Researcher: The target is [ribosomal protein bS18]-alanine N-acetyltransferase: MDDAPAIAAMSRVLIEHGLAWSWTEERVERCLRNRDCVVLAARDRRRVIGFAIMEFYAIHAHLNLLAVQPGYQRQGVGRQLLEWLEASARTAGIFKVHLELRAGNAEARKFYERLGFREAGRRPAYYDGREDAVRMLHDLIVTSTSPAERQ

The starting design is a 92-residue minibinder: SNDDLVDVVIEIEPPDEDGWYDTTIIIKDEDGREYRFRFRIRVDGENAEVEFIEADEAPQFENFVQQFIAVFALFIRPGDSVLQWEFRETVR

How does it sit?

Modeller: All structures and binding effects here are computed predictions, not measurements. The binder's fifth strand pairs with the target's backbone at Ala41 and Arg43. Its helix lies against the target helix bearing Arg79, Gln80 and Trp84, while binder Glu30 and Asp80 form salt bridges with target Arg35 and Arg79, respectively.

Researcher: Binder Gln67 hydrogen-bonds to target Thr91, and binder Gln84 pairs backbones with target Arg43. What about Gln67 to Glu with Gln84 to His?

Modeller: The pair is predicted to be harmful. No reliable pose emerges to explain why, and the starting design remains the parent sequence.

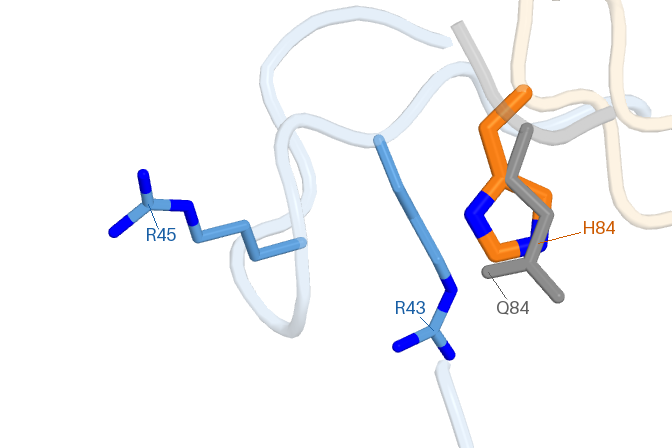
Gln84 to His near target Arg43 and Arg45, with the old side chain gray, the new one orange and target residues blue. These views use one predicted model apiece and draw its polar contacts as dashes; the description keeps to bonds found in a majority of the models.

Researcher: And Gln67 to Thr with Glu86 to Ile? Besides the Thr91 bond, this involves Glu86's contacts with target Met1, Ala41 and Arg43, near Asp3.

Modeller: This is predicted to be harmless, ranking about level, and is not carried forward. Its placement is uncertain, so contacts cannot explain the tie.

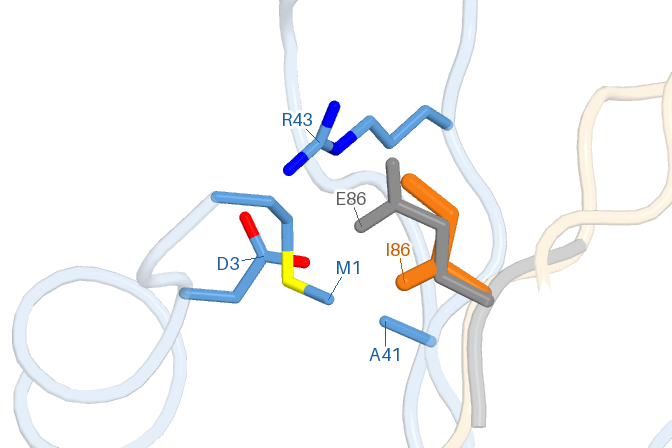
Glu86 to Ile with target Met1, Asp3, Ala41 and Arg43.

Researcher: What of Phe75 to Gln with Phe87 to Met? The first touches target Arg79, Gln80 and Glu83, the second Leu40 and Trp84.

Modeller: Together they are predicted to be very helpful, and this candidate becomes the parent sequence. Binder Gln75 keeps a backbone bond to target Arg79 and rests against Gln80, while Met87 retains both packing partners. Glutamine may suit that polar patch, and flexible methionine the hydrophobic one, but this comparison cannot divide the credit.

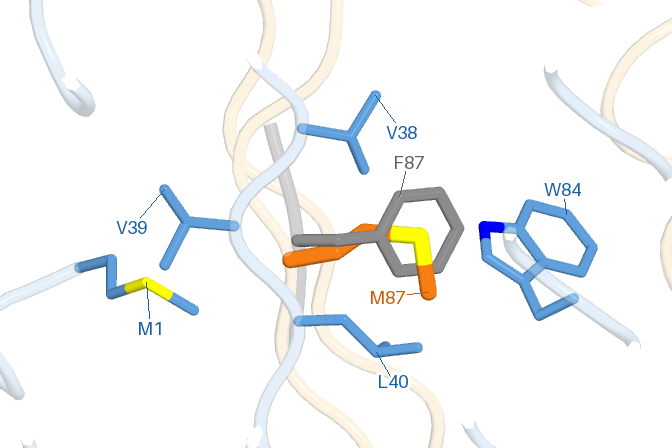
Phe87 to Met with target Val38, Leu40 and Trp84.

Researcher: How about Leu5 to Asp with Arg92 to Phe? The leucine leans on target Arg35; the arginine salt-bridges target Asp36 and touches Ala92.

Modeller: That is predicted to be very harmful, with no dependable pose. Losing either the packing or the salt bridge could contribute.

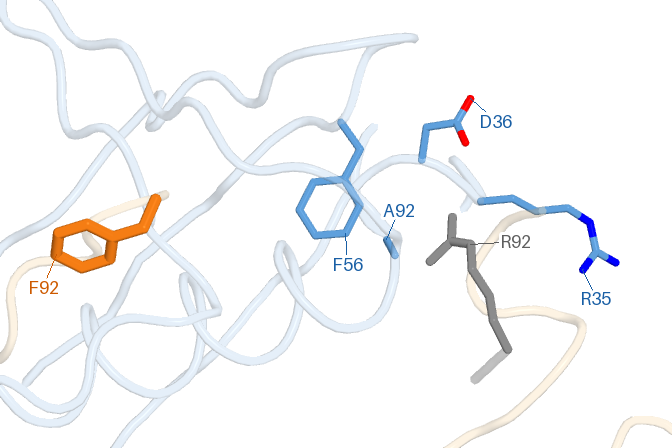
Arg92 to Phe, overlaid on the parent's pose, with target Arg35, Asp36 and Ala92.

Researcher: And Gln75 to Asp, where the binder meets target Arg79 and Gln80?

Modeller: The prediction is very harmful, and the binder cannot be placed confidently. A shorter, charged side chain may fit poorly where the neutral amide sits.

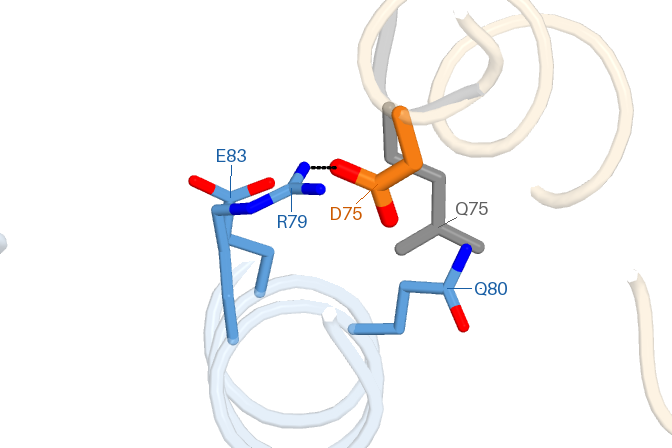
Gln75 to Asp with target Arg79, Gln80 and Glu83.

Researcher: Binder Pro78 has no consistent target contact. What does Pro78 to Glu do?

Modeller: It is predicted to be helpful and joins the parent sequence. The glutamate forms a salt bridge with target Arg79, which probably outweighs repulsion from nearby Glu83. Binder Gln75 also trades its backbone bond to Arg79 for hydrogen bonds to target Gln80.

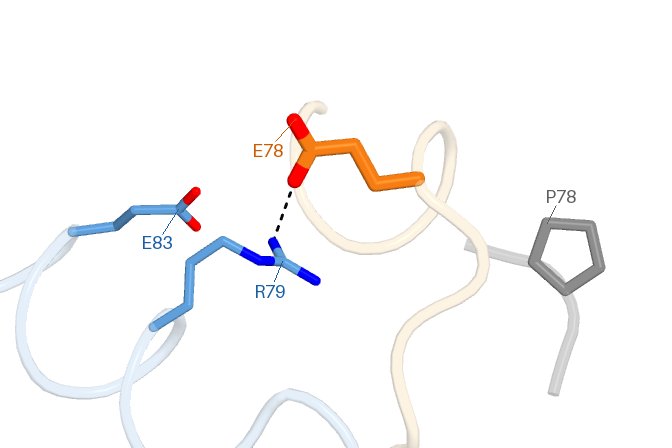
Pro78 to Glu, with the old binder overlaid on the new pose, beside target Arg79 and Glu83.

Researcher: What about Glu86 to Lys with Arg92 to Leu? The old residues salt-bridge target Arg43 and Asp36, respectively.

Modeller: These mutations are predicted to be very harmful. No trustworthy pose results, but removing both charge pairs and bringing a positive charge toward Arg43 is a plausible cause.

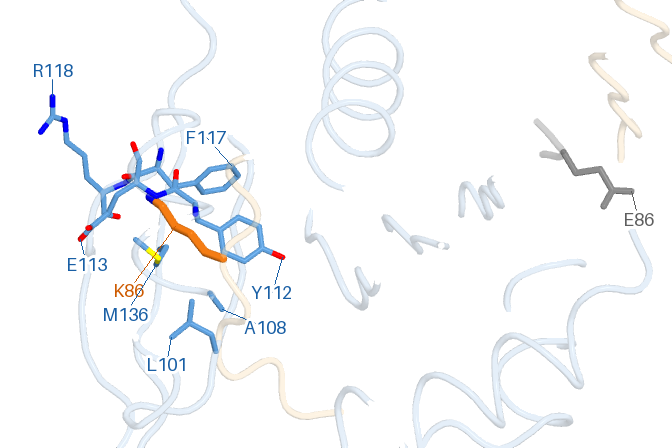
Glu86 to Lys, overlaid on the parent's pose, with target residues including Tyr112, Glu113 and Arg118.

Researcher: Consider Glu86 to His, Met87 to Phe and Arg88 to Phe. In order, those positions contact target Ala41 and Arg43, Leu40 and Trp84, and Leu32 and Val39.

Modeller: The combination is predicted to be very harmful and leaves the pose unresolved. Changing three neighbours may disturb the pairing strand, though none can be singled out.

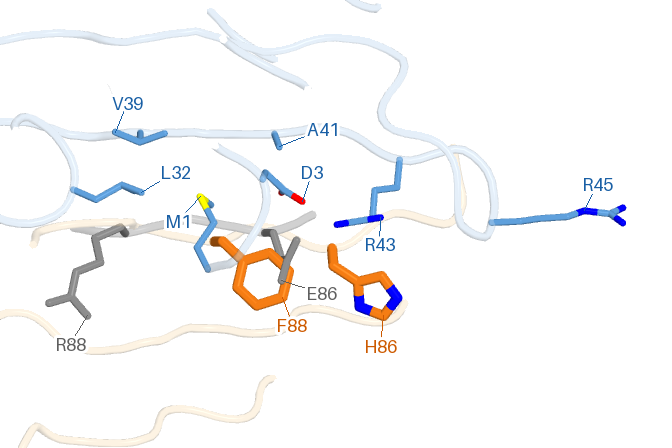
Glu86 to His and Arg88 to Phe, overlaid on the parent's pose, with target Leu32, Val39, Ala41 and Arg43.

Researcher: And Met87 to Phe alone, against target Leu40 and Trp84?

Modeller: By itself it is predicted to be harmful. The ring touches the same partners, and binder Trp85 even gains contact with Trp84, so contacts do not explain the drop. Methionine may simply adapt better to the space.

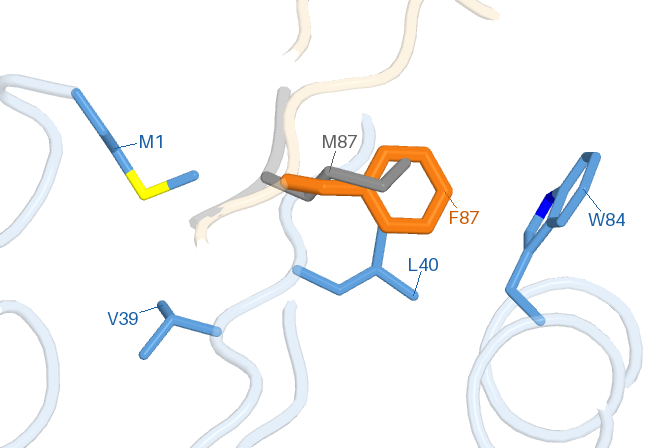
Met87 to Phe with target Val39, Leu40 and Trp84.

Researcher: Binder Arg88 lies against target Leu32, hydrogen-bonds to its backbone and pairs backbones with Val39. What about Arg88 to Leu?

Modeller: This mutation is predicted to be very harmful, without a reliable placement. Leucine's side chain cannot donate that hydrogen bond, which may account for the loss.

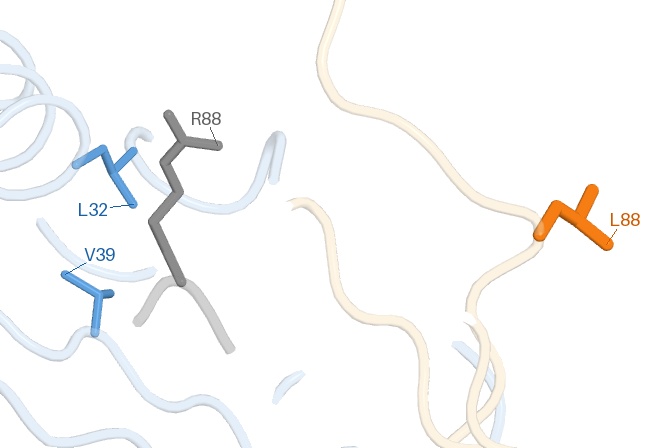
Arg88 to Leu, overlaid on the parent's pose, with target Leu32 and Val39.

Researcher: Suppose Arg88 to Lys, at that same site, accompanies Glu30 to Asp and Leu74 to Phe? Glu30 salt-bridges target Arg35, and Leu74 grazes target Glu83.

Modeller: The three are predicted to be very harmful, and the pose is uncertain. Keeping the charges may be insufficient when reach changes, although the added ring could also be responsible.

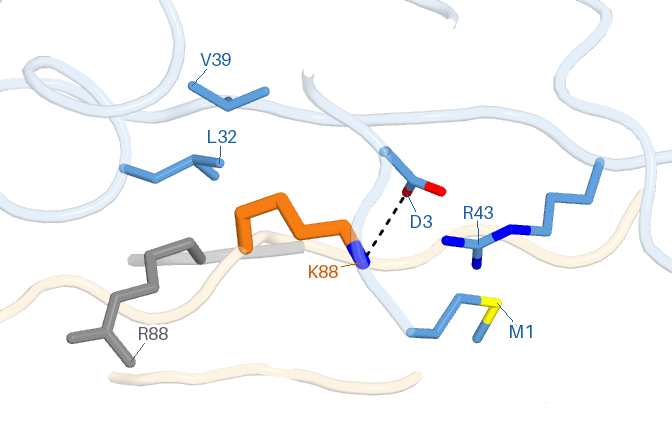
Arg88 to Lys with target Asp3, Leu32 and Val39.

Researcher: Binder Gln75 now hydrogen-bonds to target Gln80 and Glu83. How does Gln75 to Lys fare?

Modeller: It is predicted to be very harmful, yielding no convincing pose. Since both aspartate and lysine fare badly, the site probably favors an amide that can both donate and accept hydrogen bonds.

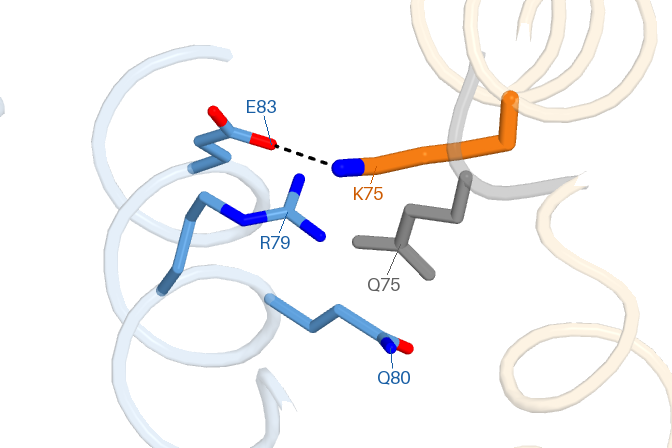
Gln75 to Lys with target Arg79, Gln80 and Glu83.

Researcher: And Glu86 to Asp? The glutamate pairs backbones with target Ala41 and salt-bridges Arg43, near Asp2 and Asp3.

Modeller: The shortening is predicted to be very harmful. Both bonds survive, but binder Gln67 loses contact with target Trp84 and Ser88, and binder Gln75 loses a hydrogen bond to target Gln80. Reaching Arg43 with a shorter side chain may shift the binder's helix.

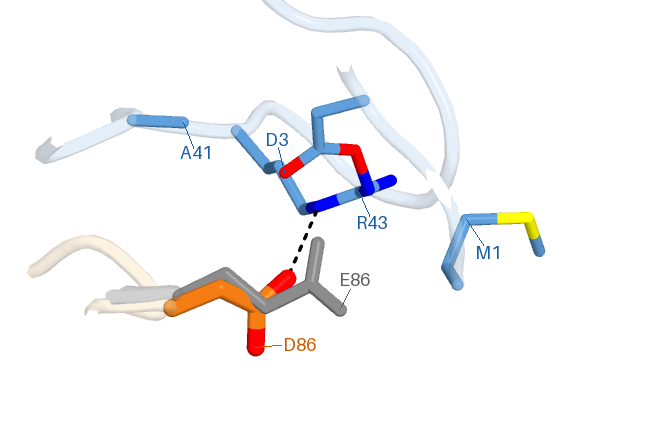
Glu86 to Asp with target Asp3, Ala41 and Arg43.

Researcher: What about Asp7 to Ser, Glu78 to Gln and Glu89 to Asp? On the target, the first bonds to Met1's backbone, the second salt-bridges Arg79, and the third touches Val38 and hydrogen-bonds to Trp84 and Ser88.

Modeller: This set is predicted to be very harmful. With no settled pose, I can only infer that shortening or neutralizing these acids disrupts some of those links.

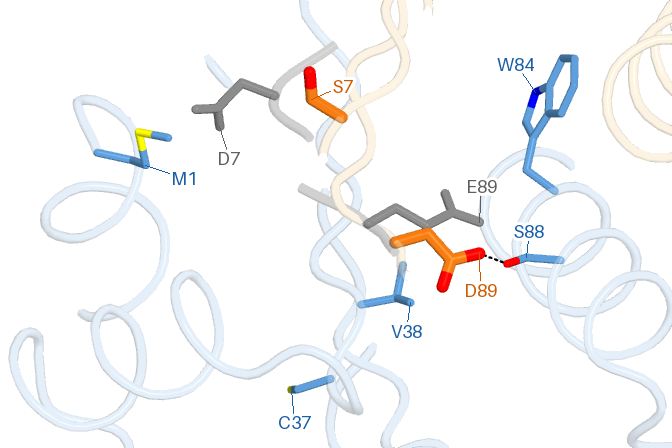
Glu89 to Asp and Asp7 to Ser with target Met1, Val38, Trp84 and Ser88.

Researcher: And Asp4 to Glu, Phe68 to Val and Phe72 to Ile? Only Phe68 steadily touches the target, at Trp84.

Modeller: They are predicted to be helpful and enter the parent sequence. Binder Val68, Ile72 and Ile10 all meet target Trp84, while binder Phe64 and Gln67 lose contact with it. Glu4 just brushes target Arg35. Smaller branched side chains may accommodate the tryptophan better, but no mutation is isolated.

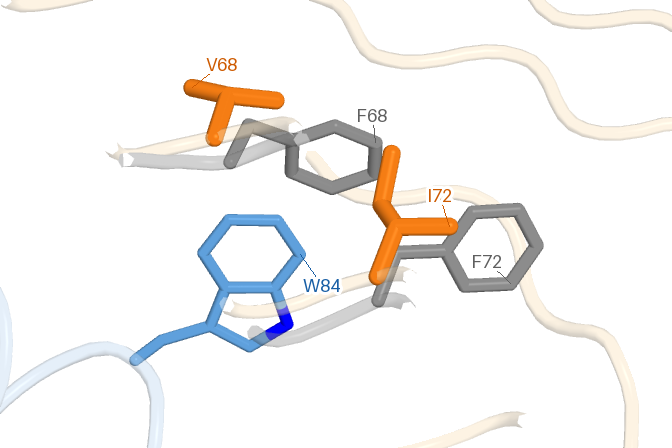
Phe68 to Val and Phe72 to Ile with target Trp84.

Researcher: Which candidate ranks best overall?

Modeller: That one, which ranks far above the start and has a confidently predicted interface. It carries Asp4 to Glu, Phe68 to Val, Phe72 to Ile, Phe75 to Gln, Pro78 to Glu and Phe87 to Met: SNDELVDVVIEIEPPDEDGWYDTTIIIKDEDGREYRFRFRIRVDGENAEVEFIEADEAPQFENFVQQVIAVIALQIREGDSVLQWEMRETVR

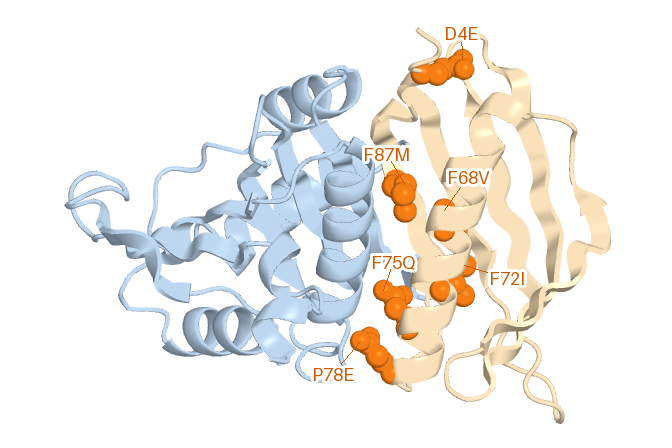
The final complex, with the target pale blue, the binder pale orange and side chains differing from the start as orange spheres.

Researcher: What does this target want from a binder?

Modeller: The predictions favor a strand paired with target Val39, Ala41 and Arg43, plus hydrophobic side chains around target Trp84, supplied by binder positions 10, 68, 71, 72, 85 and 87. At 87, methionine is preferred to phenylalanine. They also favor binder Gln75 against target Gln80, an acid at binder 78 facing target Arg79, and binder Arg88 reaching the backbone of target Leu32.

On the binder, they argue against aspartate or lysine at 75, leucine at 88 and aspartate at 86. Glutamate is retained at 86, though the tie involving isoleucine leaves its necessity open. Binder Leu5, Glu89 and Arg92 look worth keeping, but that evidence comes only from combined mutations.